The binder covers a sheet of strands on a YbjN domain-containing protein from unclassified Alphaproteobacteria. The middle of this surface is largely hydrophobic, with serines and charged side chains around its rim.

Target sequence: MQTSQALAADIDAIADHLRLLGLPIEVVDLSGGSKGIRATTSGIPFSAFLFKNDEQNSPYLMLSAMFPDRKVSLEWANAWNSRFPLTRATVASEGEPMLTQAIILTGIDTDHLKEVASWWDLLLRIFVEDILSVSPLPPT

Starting design, an 82-residue minibinder: SLKKEFEEKKAKVKKVINGSARTVAKAFMRLAKVVLALKKDGELTEEIKKEFLEVVDLAKKKHPNDFEIFHIEIEITAAMYS

Here is the predicted structure of the unmutated complex.
Amino acid sequence: MQTSQALAADIDAIADHLRLLGLPIEVVDLSGGSKGIRATTSGIPFSAFLFKNDEQNSPYLMLSAMFPDRKVSLEWANAWNSRFPLTRATVASEGEPMLTQAIILTGIDTDHLKEVASWWDLLLRIFVEDILSVSPLPPT
Amino acid sequence: SLKKEFEEKKAKVKKVINGSARTVAKAFMRLAKVVLALKKDGELTEEIKKEFLEVVDLAKKKHPNDFEIFHIEIEITAAMYS
């Protein structure tokens, strides 16, 4: 019998659970005393960080990958979002494709984080393939 | 020079700091690219790291809900100390 545990809204706790799932994880000290996560899934780097609202007790975790050497259109990002509603494609300020997923942490457990990580890995791999189809790397 | 570009891009972030989050994020990304270039060329001094982190703190305080700024900070901080 497995029992799940409540997931703490704390970067160190989240990093520990992602490490237990086998992901390479680095906790990064940020300005202002906050922390972020740099991680890798299937060889693809991504970041994770928390947003908290002092007036609302509903913190959320943001998973985020940005591909700074690539340019995509707003139409491309909209097409992604029409196909894959669990994540959000955006075009960053210099045209870079960016994939995000926001997870409300209230009431979730470690089994939920495992499912989130599994879906993130799958969708991020598809996202990379879709980027390469419209913006291939130069030959080496 | 890359040091001159750093000063120019830093000044641009400060100039636009009171504008929209997207305008600030654009200027901030351009500054971050210069920091990466300085690291690659072996010219990223502790003074430049400190100055960059002060700009990061300013941008986060002014635009605390903009996730693009947070993503860029995580990426550059990891790179500066790798």

All structures and outcomes here are computed, and no affinity has been measured.

At the start, the binder's fourth helix lies across the sheet, its second meets the target loop carrying Ser93 and Glu94, and its third reaches target Ser31. Each trial mutates the working design, the best so far, and is compared with it. Mutated residues are always the binder's, and the residues they touch are the target's.

What affinity change is expected from glutamate 68 to aspartate with glutamate 73 to lysine? Both sit in the fourth helix. Glu68 touches target Met66 and Ala92 and hydrogen bonds to Ser93, while Glu73 touches Leu30 and hydrogen bonds to Ser31.

Prediction: A decrease, so both glutamates stay. The variant cannot be placed reliably on the target, leaving its contacts unknown. A shorter acid and a reversed charge could each upset the hydrogen bonds to the serines.

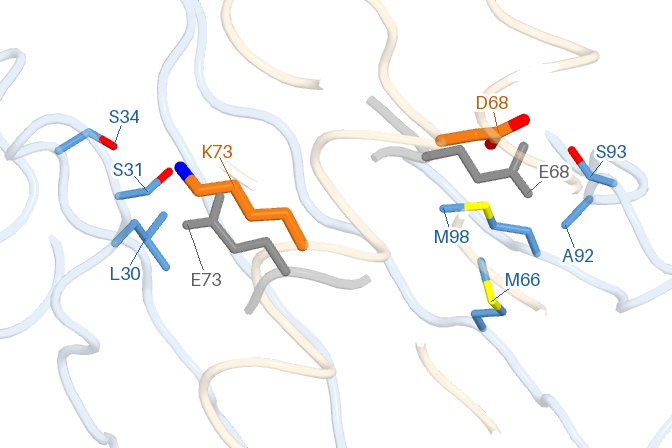
Glutamate 68 to aspartate and glutamate 73 to lysine, overlaid on the earlier pose near target Leu30, Ser31 and Ser93, with old side chains gray, new ones orange and target residues blue. Here and below, any dashes link polar atoms that lie close in one sampled model; the text follows the consensus of the predictions, so the two can differ.

True or false: phenylalanine 70 to histidine with isoleucine 74 to valine changes binding very little. On the fourth helix, Phe70 rests against target Phe49 and Phe51, and Ile74 against Leu30, Gly36, Ser47 and Phe49.

Prediction: False; binding improves, and both mutations enter the working design. His70 keeps the aromatic partners, Val74 gives up only Gly36, and binder Lys26 gains a backbone hydrogen bond with target Ser93. Smaller side chains may seat the helix better, though neither is tested alone.

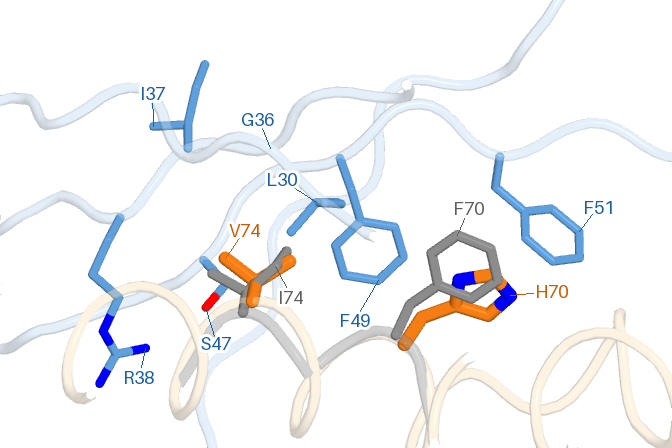
Isoleucine 74 to valine and phenylalanine 70 to histidine, with target Leu30, Ser47, Phe49 and Phe51.

Is it gain, loss or neutral for methionine 29 to lysine, isoleucine 72 to tyrosine, valine 74 to aspartate and glutamate 75 to tyrosine? Met29, in the second helix, touches target Met66, which Ile72 only grazes. Val74 sits against Leu30, Ser47 and Phe49, and Glu75 forms a salt bridge with Arg38.

Prediction: A large loss, and the set is dropped. Lys29 pairs with target Glu94 and Glu96, Tyr72 meets Met66, and Tyr75 finds no lasting partner. Asp74 hydrogen bonds to Ser47 but leaves Leu30. Placing its charge in a hydrophobic patch is a plausible cost.

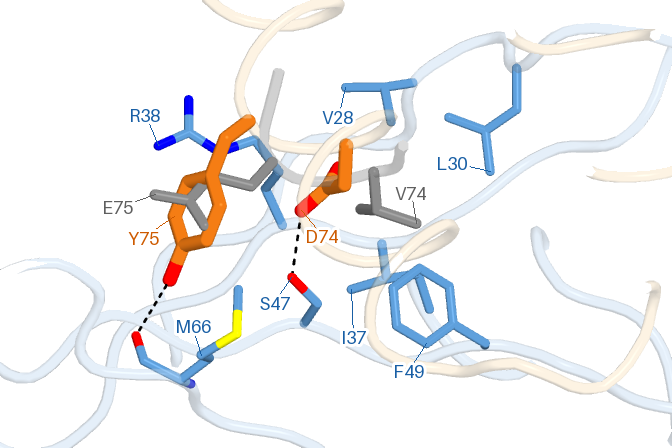
Valine 74 to aspartate and glutamate 75 to tyrosine, with target Leu30, Arg38, Ser47 and Phe49.

Does arginine 30 to glutamine with valine 74 to leucine cost any binding? Arg30, in the second helix, makes a salt bridge with target Glu94, and Val74 touches Leu30, Ser47 and Phe49.

Prediction: Yes, binding is lost, and neither is kept. Uncharged Gln30 only brushes Glu94, while Leu74 spreads to Val28, Gly36 and Arg38 and leaves Phe49. The missing bridge, the added bulk or both may be responsible.

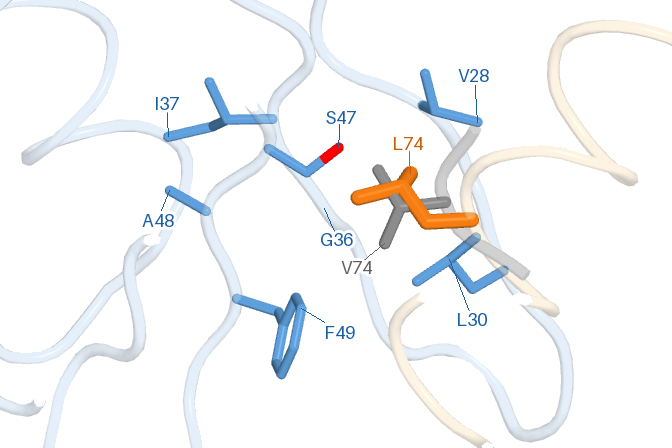
Valine 74 to leucine, with target Val28, Leu30, Gly36, Ser47 and Phe49.

If lysine 33 to arginine were the only difference, would binding remain the same? In the working design this second-helix lysine just skims target Pro68 and Glu94.

Prediction: Yes, about the same, and lysine stays. Arg33 forms a salt bridge with Glu96, but ion pairs at a rim often add little because water competes for them.

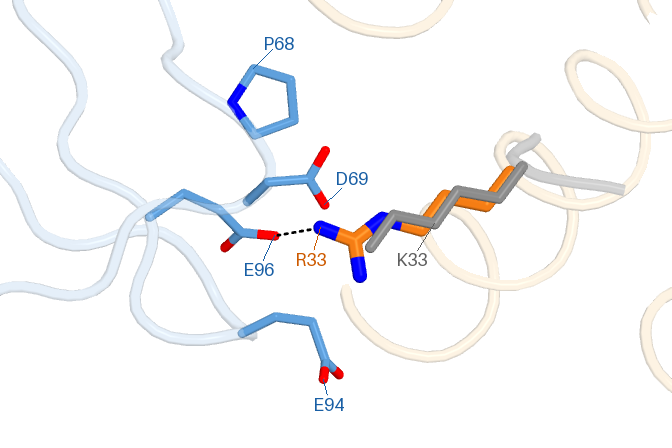
Lysine 33 to arginine, with target Pro68, Glu94 and Glu96.

What is the expected affinity change for valine 56 to alanine? This third-helix valine makes only glancing contact with target Ser31.

Prediction: A large increase, and Ala56 joins the working design. Its own contact remains faint, but binder Asp57 now touches Ser31 and gains a backbone hydrogen bond with it, and binder Lys60 bonds to target Ser34. Trimming the valine probably lets the helix settle closer to this edge.

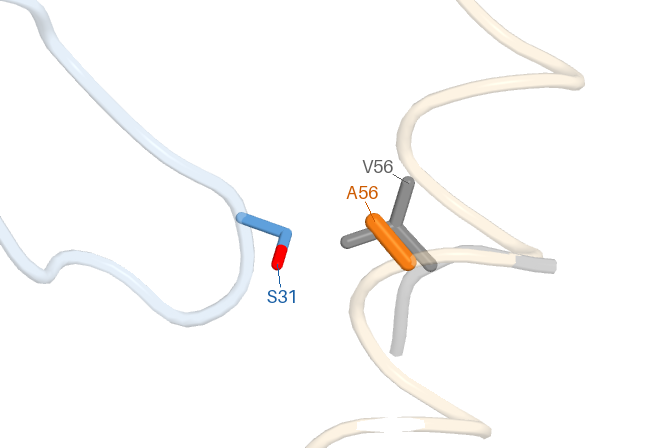
Valine 56 to alanine, beside target Ser31.

True or false: lysine 60 to proline, glutamate 68 to methionine, histidine 70 to glutamine and glutamate 75 to proline together barely alter binding. Lys60 hydrogen bonds to target Ser31 and Ser34, and Glu68 to Ser93. His70 touches Phe49 and Phe51, and Glu75 pairs with Arg38.

Prediction: False; binding deteriorates sharply, and the set is discarded. Pro60 loses the serines, Met68 lies against Ala92 and Met98, Gln70 retains only Phe51, and Pro75 touches Met66. The binder shifts, and its Arg22 lets go of target Val91 and Ala92. Prolines in two helices likely compound the loss of polar contacts.

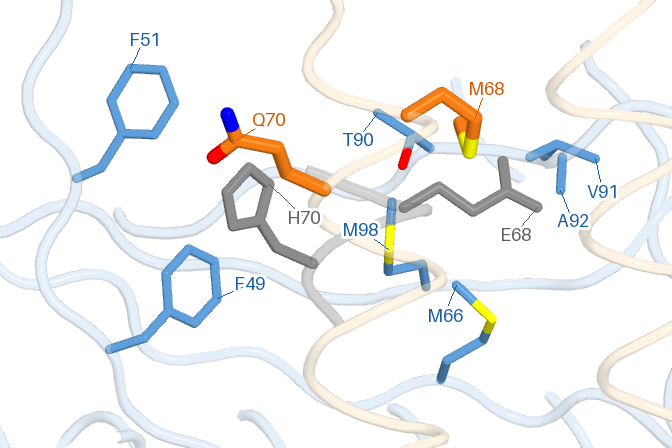
Glutamate 68 to methionine and histidine 70 to glutamine, with target Phe49, Phe51, Ala92 and Met98.

Is phenylalanine 67 to alanine a gain, a loss or neutral? This fourth-helix ring contacts target Phe49, Phe51, Arg88, Thr90, Met98 and Thr100.

Prediction: Neutral, and Phe67 stays for now. Ala67 hardly reaches the sheet, and binder Val74 slips off target Phe49. The contacts do not explain why so large a ring is dispensable.

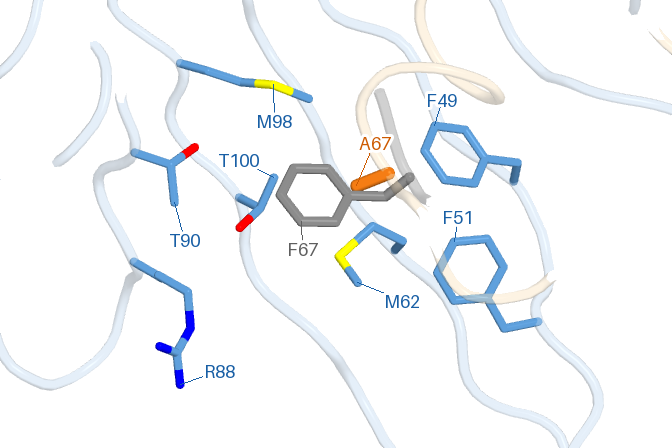
Phenylalanine 67 to alanine, with target Phe49, Phe51, Arg88 and Met98.

Does lysine 26 to arginine cost anything in binding? Lys26, in the second helix, lies along target Ser93 and Glu94, with a backbone hydrogen bond to the serine.

Prediction: No cost; binding holds, and the working design is unchanged. Arg26 bonds to the Ser93 backbone and touches Glu94, so either long, positive side chain seems to suit this acidic loop.

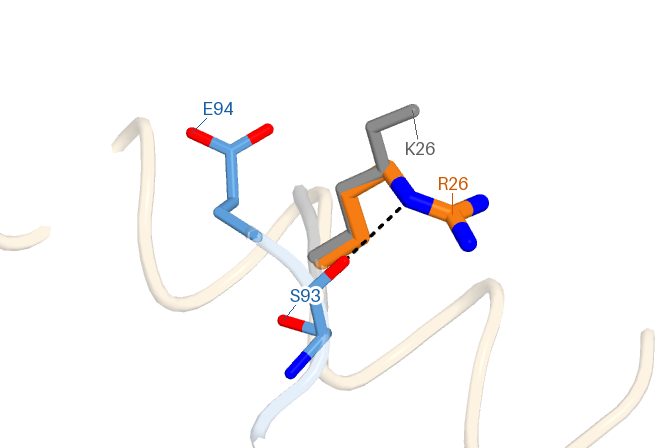
Lysine 26 to arginine, with target Ser93 and Glu94.

Would binding remain the same with arginine 22 to glutamine, arginine 30 to lysine, glutamate 68 to leucine and glutamate 75 to aspartate? Arg22, in the second helix, hydrogen bonds to the backbone of target Val91 and Ala92. Arg30 pairs with Glu94, Glu68 bonds to Ser93, and Glu75 pairs with Arg38.

Prediction: No, it would decrease, and none is adopted. Asp75 keeps its bridge, but Gln22 disengages, Lys30 scarcely meets Glu94, and Leu68 touches only Met98. The weakened hold around target Ser93 is the likely cause.

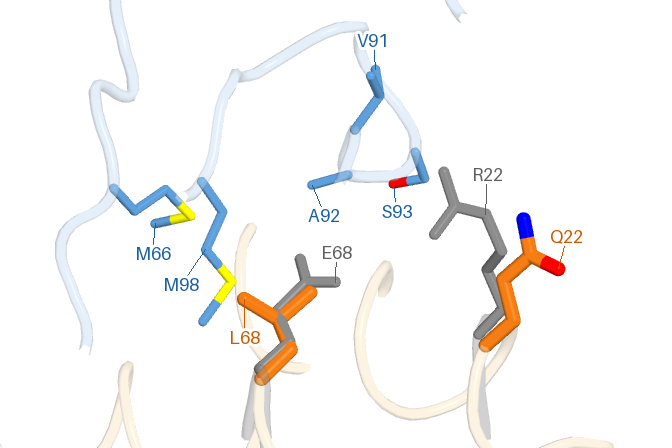
Glutamate 68 to leucine and arginine 22 to glutamine, with target Val91, Ala92, Ser93 and Met98.

What affinity change is expected from lysine 49 to alanine, phenylalanine 67 to glutamate, glutamate 75 to methionine and threonine 77 to valine? Lys49, in the third helix, has no regular partner. Phe67 covers target Phe49, Phe51 and their neighbors, Glu75 pairs with Arg38, and Thr77 touches Val28 and Leu30.

Prediction: None to speak of, and the set is left out. Ala49 stays clear, Glu67 forms a salt bridge with Arg88, Met75 leans on Arg38, and Val77 keeps the threonine's partners. Position 67 again appears tolerant.

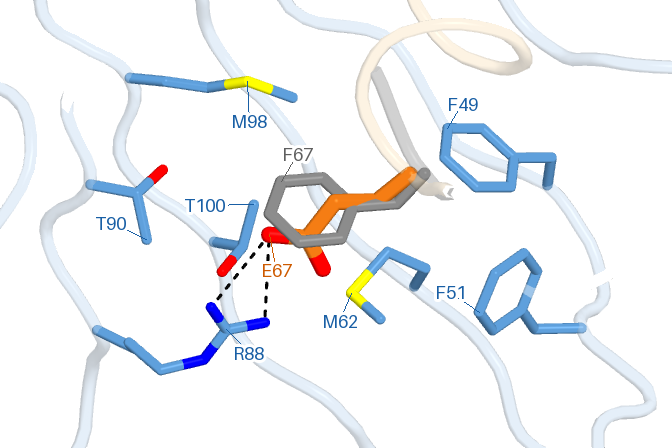
Phenylalanine 67 to glutamate, with target Phe49, Phe51 and Arg88.

True or false: lysine 26 to leucine with glutamate 73 to lysine has little effect on binding. Lys26 meets target Ser93 and Glu94, while Glu73 touches Leu30 and bonds to both the backbone and side chain of Ser31.

Prediction: False; binding deteriorates greatly, and both are rejected. Leu26 keeps its neighbors but loses the hydrogen bond with Ser93. Lys73 still bonds to the Ser31 side chain, but leaves its backbone and Leu30. Both edges of the interface probably suffer.

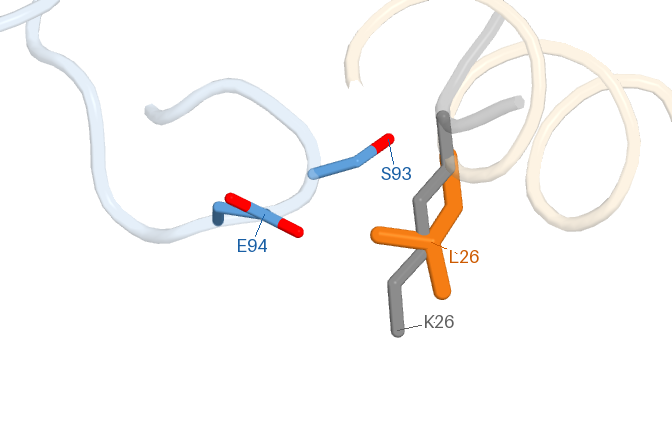
Lysine 26 to leucine, with target Ser93 and Glu94.

Is it gain, loss or neutral for lysine 26 to arginine, methionine 29 to serine, phenylalanine 67 to alanine and threonine 77 to valine? Lys26 touches target Ser93 and Glu94, Met29 touches Met66, Phe67 spans the sheet from Phe49 to Arg88, and Thr77 meets Val28 and Leu30.

Prediction: Gain, and all four enter the working design. Arg26 and Val77 keep those neighbors, Ser29 and Ala67 make only light contact, and binder Ile72 now rests on target Met66. Less bulk may allow a closer fit. Arg26 and Ala67 are each neutral alone, so the gain may come from the other mutations or from the combination.

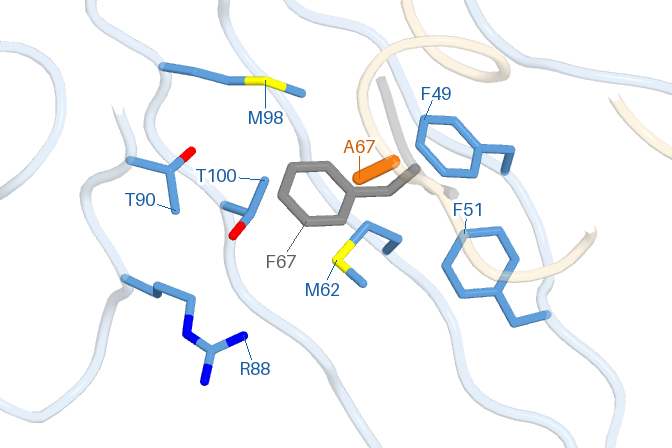
Phenylalanine 67 to alanine, with target Phe49, Phe51, Met98 and Thr100.

Does aspartate 66 to serine with glutamate 75 to methionine cost any binding? Asp66, in the loop before the fourth helix, grazes target Phe51, and Glu75 bridges to Arg38.

Prediction: No cost; binding holds, and the working design stands. Ser66 remains peripheral and Met75 lies against Arg38, suggesting that a nonpolar contact can stand in for this salt bridge.

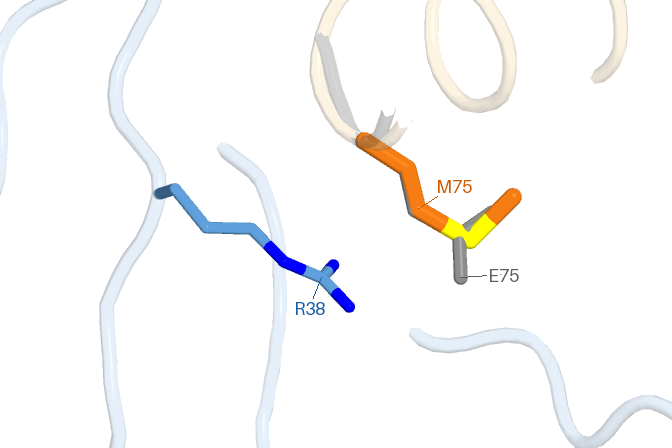
Glutamate 75 to methionine, beside target Arg38.

Would binding remain the same with arginine 22 to glutamate, lysine 60 to valine, glutamate 68 to arginine and glutamate 75 to aspartate? Arg22 bonds to target Val91 and Ala92, Lys60 to Ser31 and Ser34, and Glu68 to Ser93, though it sits near the like-charged Glu96. Glu75 pairs with Arg38.

Prediction: No, it would decrease, so the set is dropped. Asp75 preserves the bridge, but Glu22 only skims Ser93, Val60 falls out of contact, and Arg68 touches Ala92 and Met98 without bonding to Ser93. The lost hydrogen bonds likely outweigh any relief of repulsion.

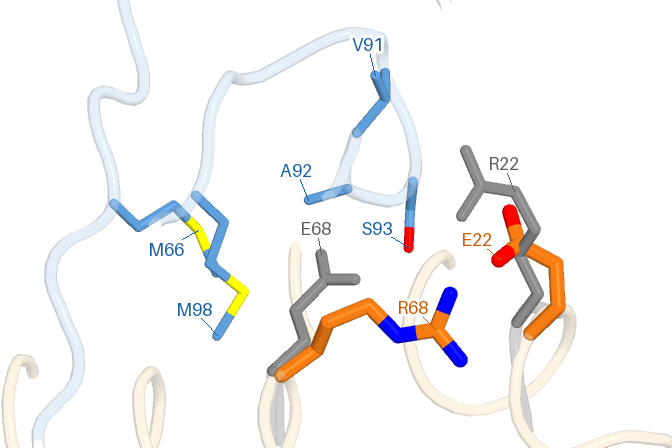
Glutamate 68 to arginine and arginine 22 to glutamate, with target Val91, Ala92, Ser93 and Met98.

What is the expected affinity change for lysine 33 to arginine with asparagine 65 to glycine? Lys33 now forms a salt bridge with target Glu94, and Asn65, in a loop, brushes Phe51 and Tyr60.

Prediction: None to speak of, and neither is kept. Arg33 touches Glu94 without the bridge, and Gly65 only grazes Phe51. The ion pair at position 33 again seems to matter little.

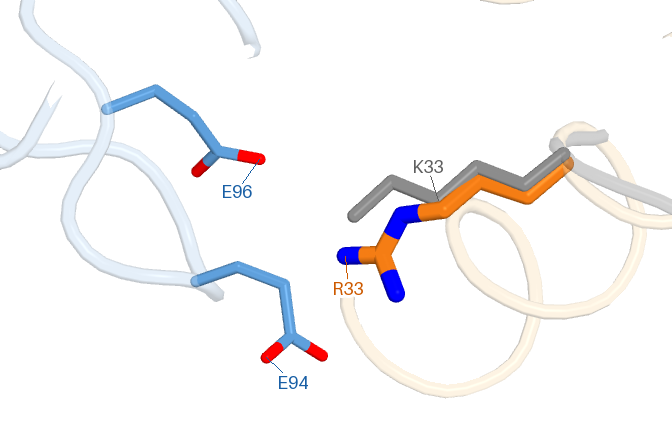
Lysine 33 to arginine, with target Glu94 and Glu96.

True or false: lysine 49 to alanine, lysine 62 to alanine, aspartate 66 to serine and glutamate 75 to methionine change binding very little. These third-helix lysines have no lasting target partners, Asp66 skims Phe51, and Glu75 pairs with Arg38.

Prediction: True, and the working design is unchanged. The alanines stay off the interface, which probably makes them harmless, while Ser66 brushes Phe51 and Met75 again rests on Arg38.

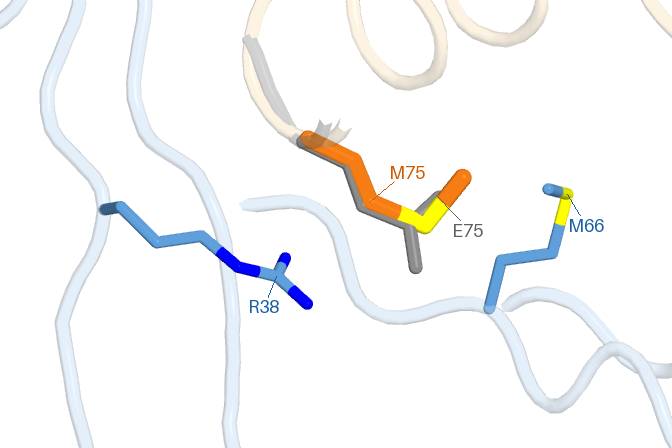
Glutamate 75 to methionine, with target Arg38 and Met66.

Is glutamate 73 to proline a gain, a loss or neutral? From the fourth helix, Glu73 touches target Leu30 and hydrogen bonds to Ser31.

Prediction: A large loss, and Glu73 stays. Pro73 hardly meets Leu30 and cannot make those bonds. Binder Arg26 and Arg30 also ease away from target Glu94, so the proline may distort the helix as well as remove an anchor.

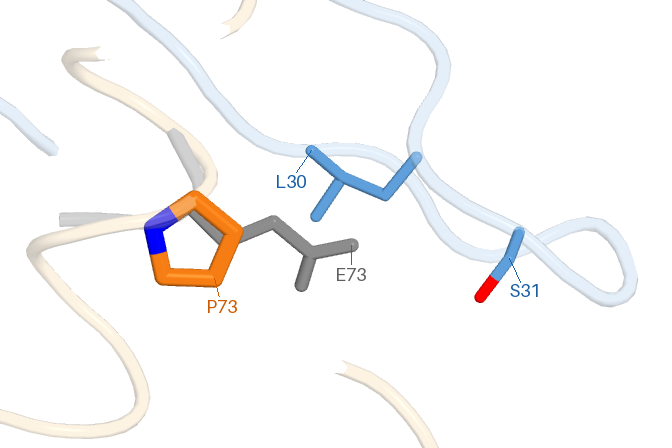
Glutamate 73 to proline, with target Leu30 and Ser31.

Does lysine 10 to valine with asparagine 65 to glycine cost anything in binding? Lys10, in the first helix, is off the interface, and Asn65 lightly touches target Phe51 and Tyr60.

Prediction: No cost; binding holds, and neither is adopted. Val10 finds no partner and Gly65 just brushes Phe51, so both positions seem too peripheral to matter.

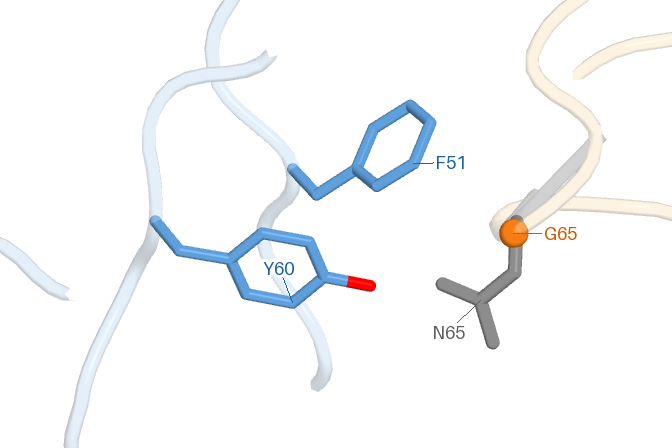
Asparagine 65 to glycine, with target Phe51 and Tyr60.

The best design overall comes from the thirteenth trial and carries Arg26, Ser29, Ala56, Ala67, His70, Val74 and Val77. It is predicted to bind far better than the start, with a confidently modelled interface.

Final design: SLKKEFEEKKAKVKKVINGSARTVARAFSRLAKVVLALKKDGELTEEIKKEFLEVADLAKKKHPNDAEIHHIEVEIVAAMYS

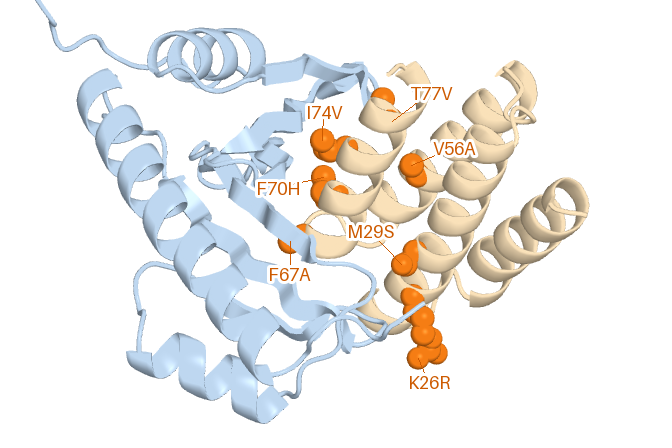
The whole final complex, with the target pale blue, the binder pale orange and side chains that differ from the start as orange spheres.

What does this target want from a binder? Over the sheet, the predictions favor modest side chains: histidine at binder position 70 against target Phe49 and Phe51, and valines at 74 and 77 near Leu30. Binder His71, never mutated, bonds to target Ser64 and touches Met66 and Met98.

At the edges they favor hydrogen bonds. Binder Glu73, Lys60 and Asp57 hold target Ser31, helped by a small alanine at 56, the clearest single improvement. Opposite them, binder Arg22 and Glu68 hold the stretch from target Val91 to Ser93, and positive residues at 26 and 30 face Glu94, although replacements that remove these contacts are tested only in combination. Binder positions 33 and 67 are forgiving, and 75 accepts methionine.

The predictions argue against prolines in the contacting helices, extra bulk at 56, replacing Glu68 or Glu73 and, less certainly, aspartate or leucine at 74.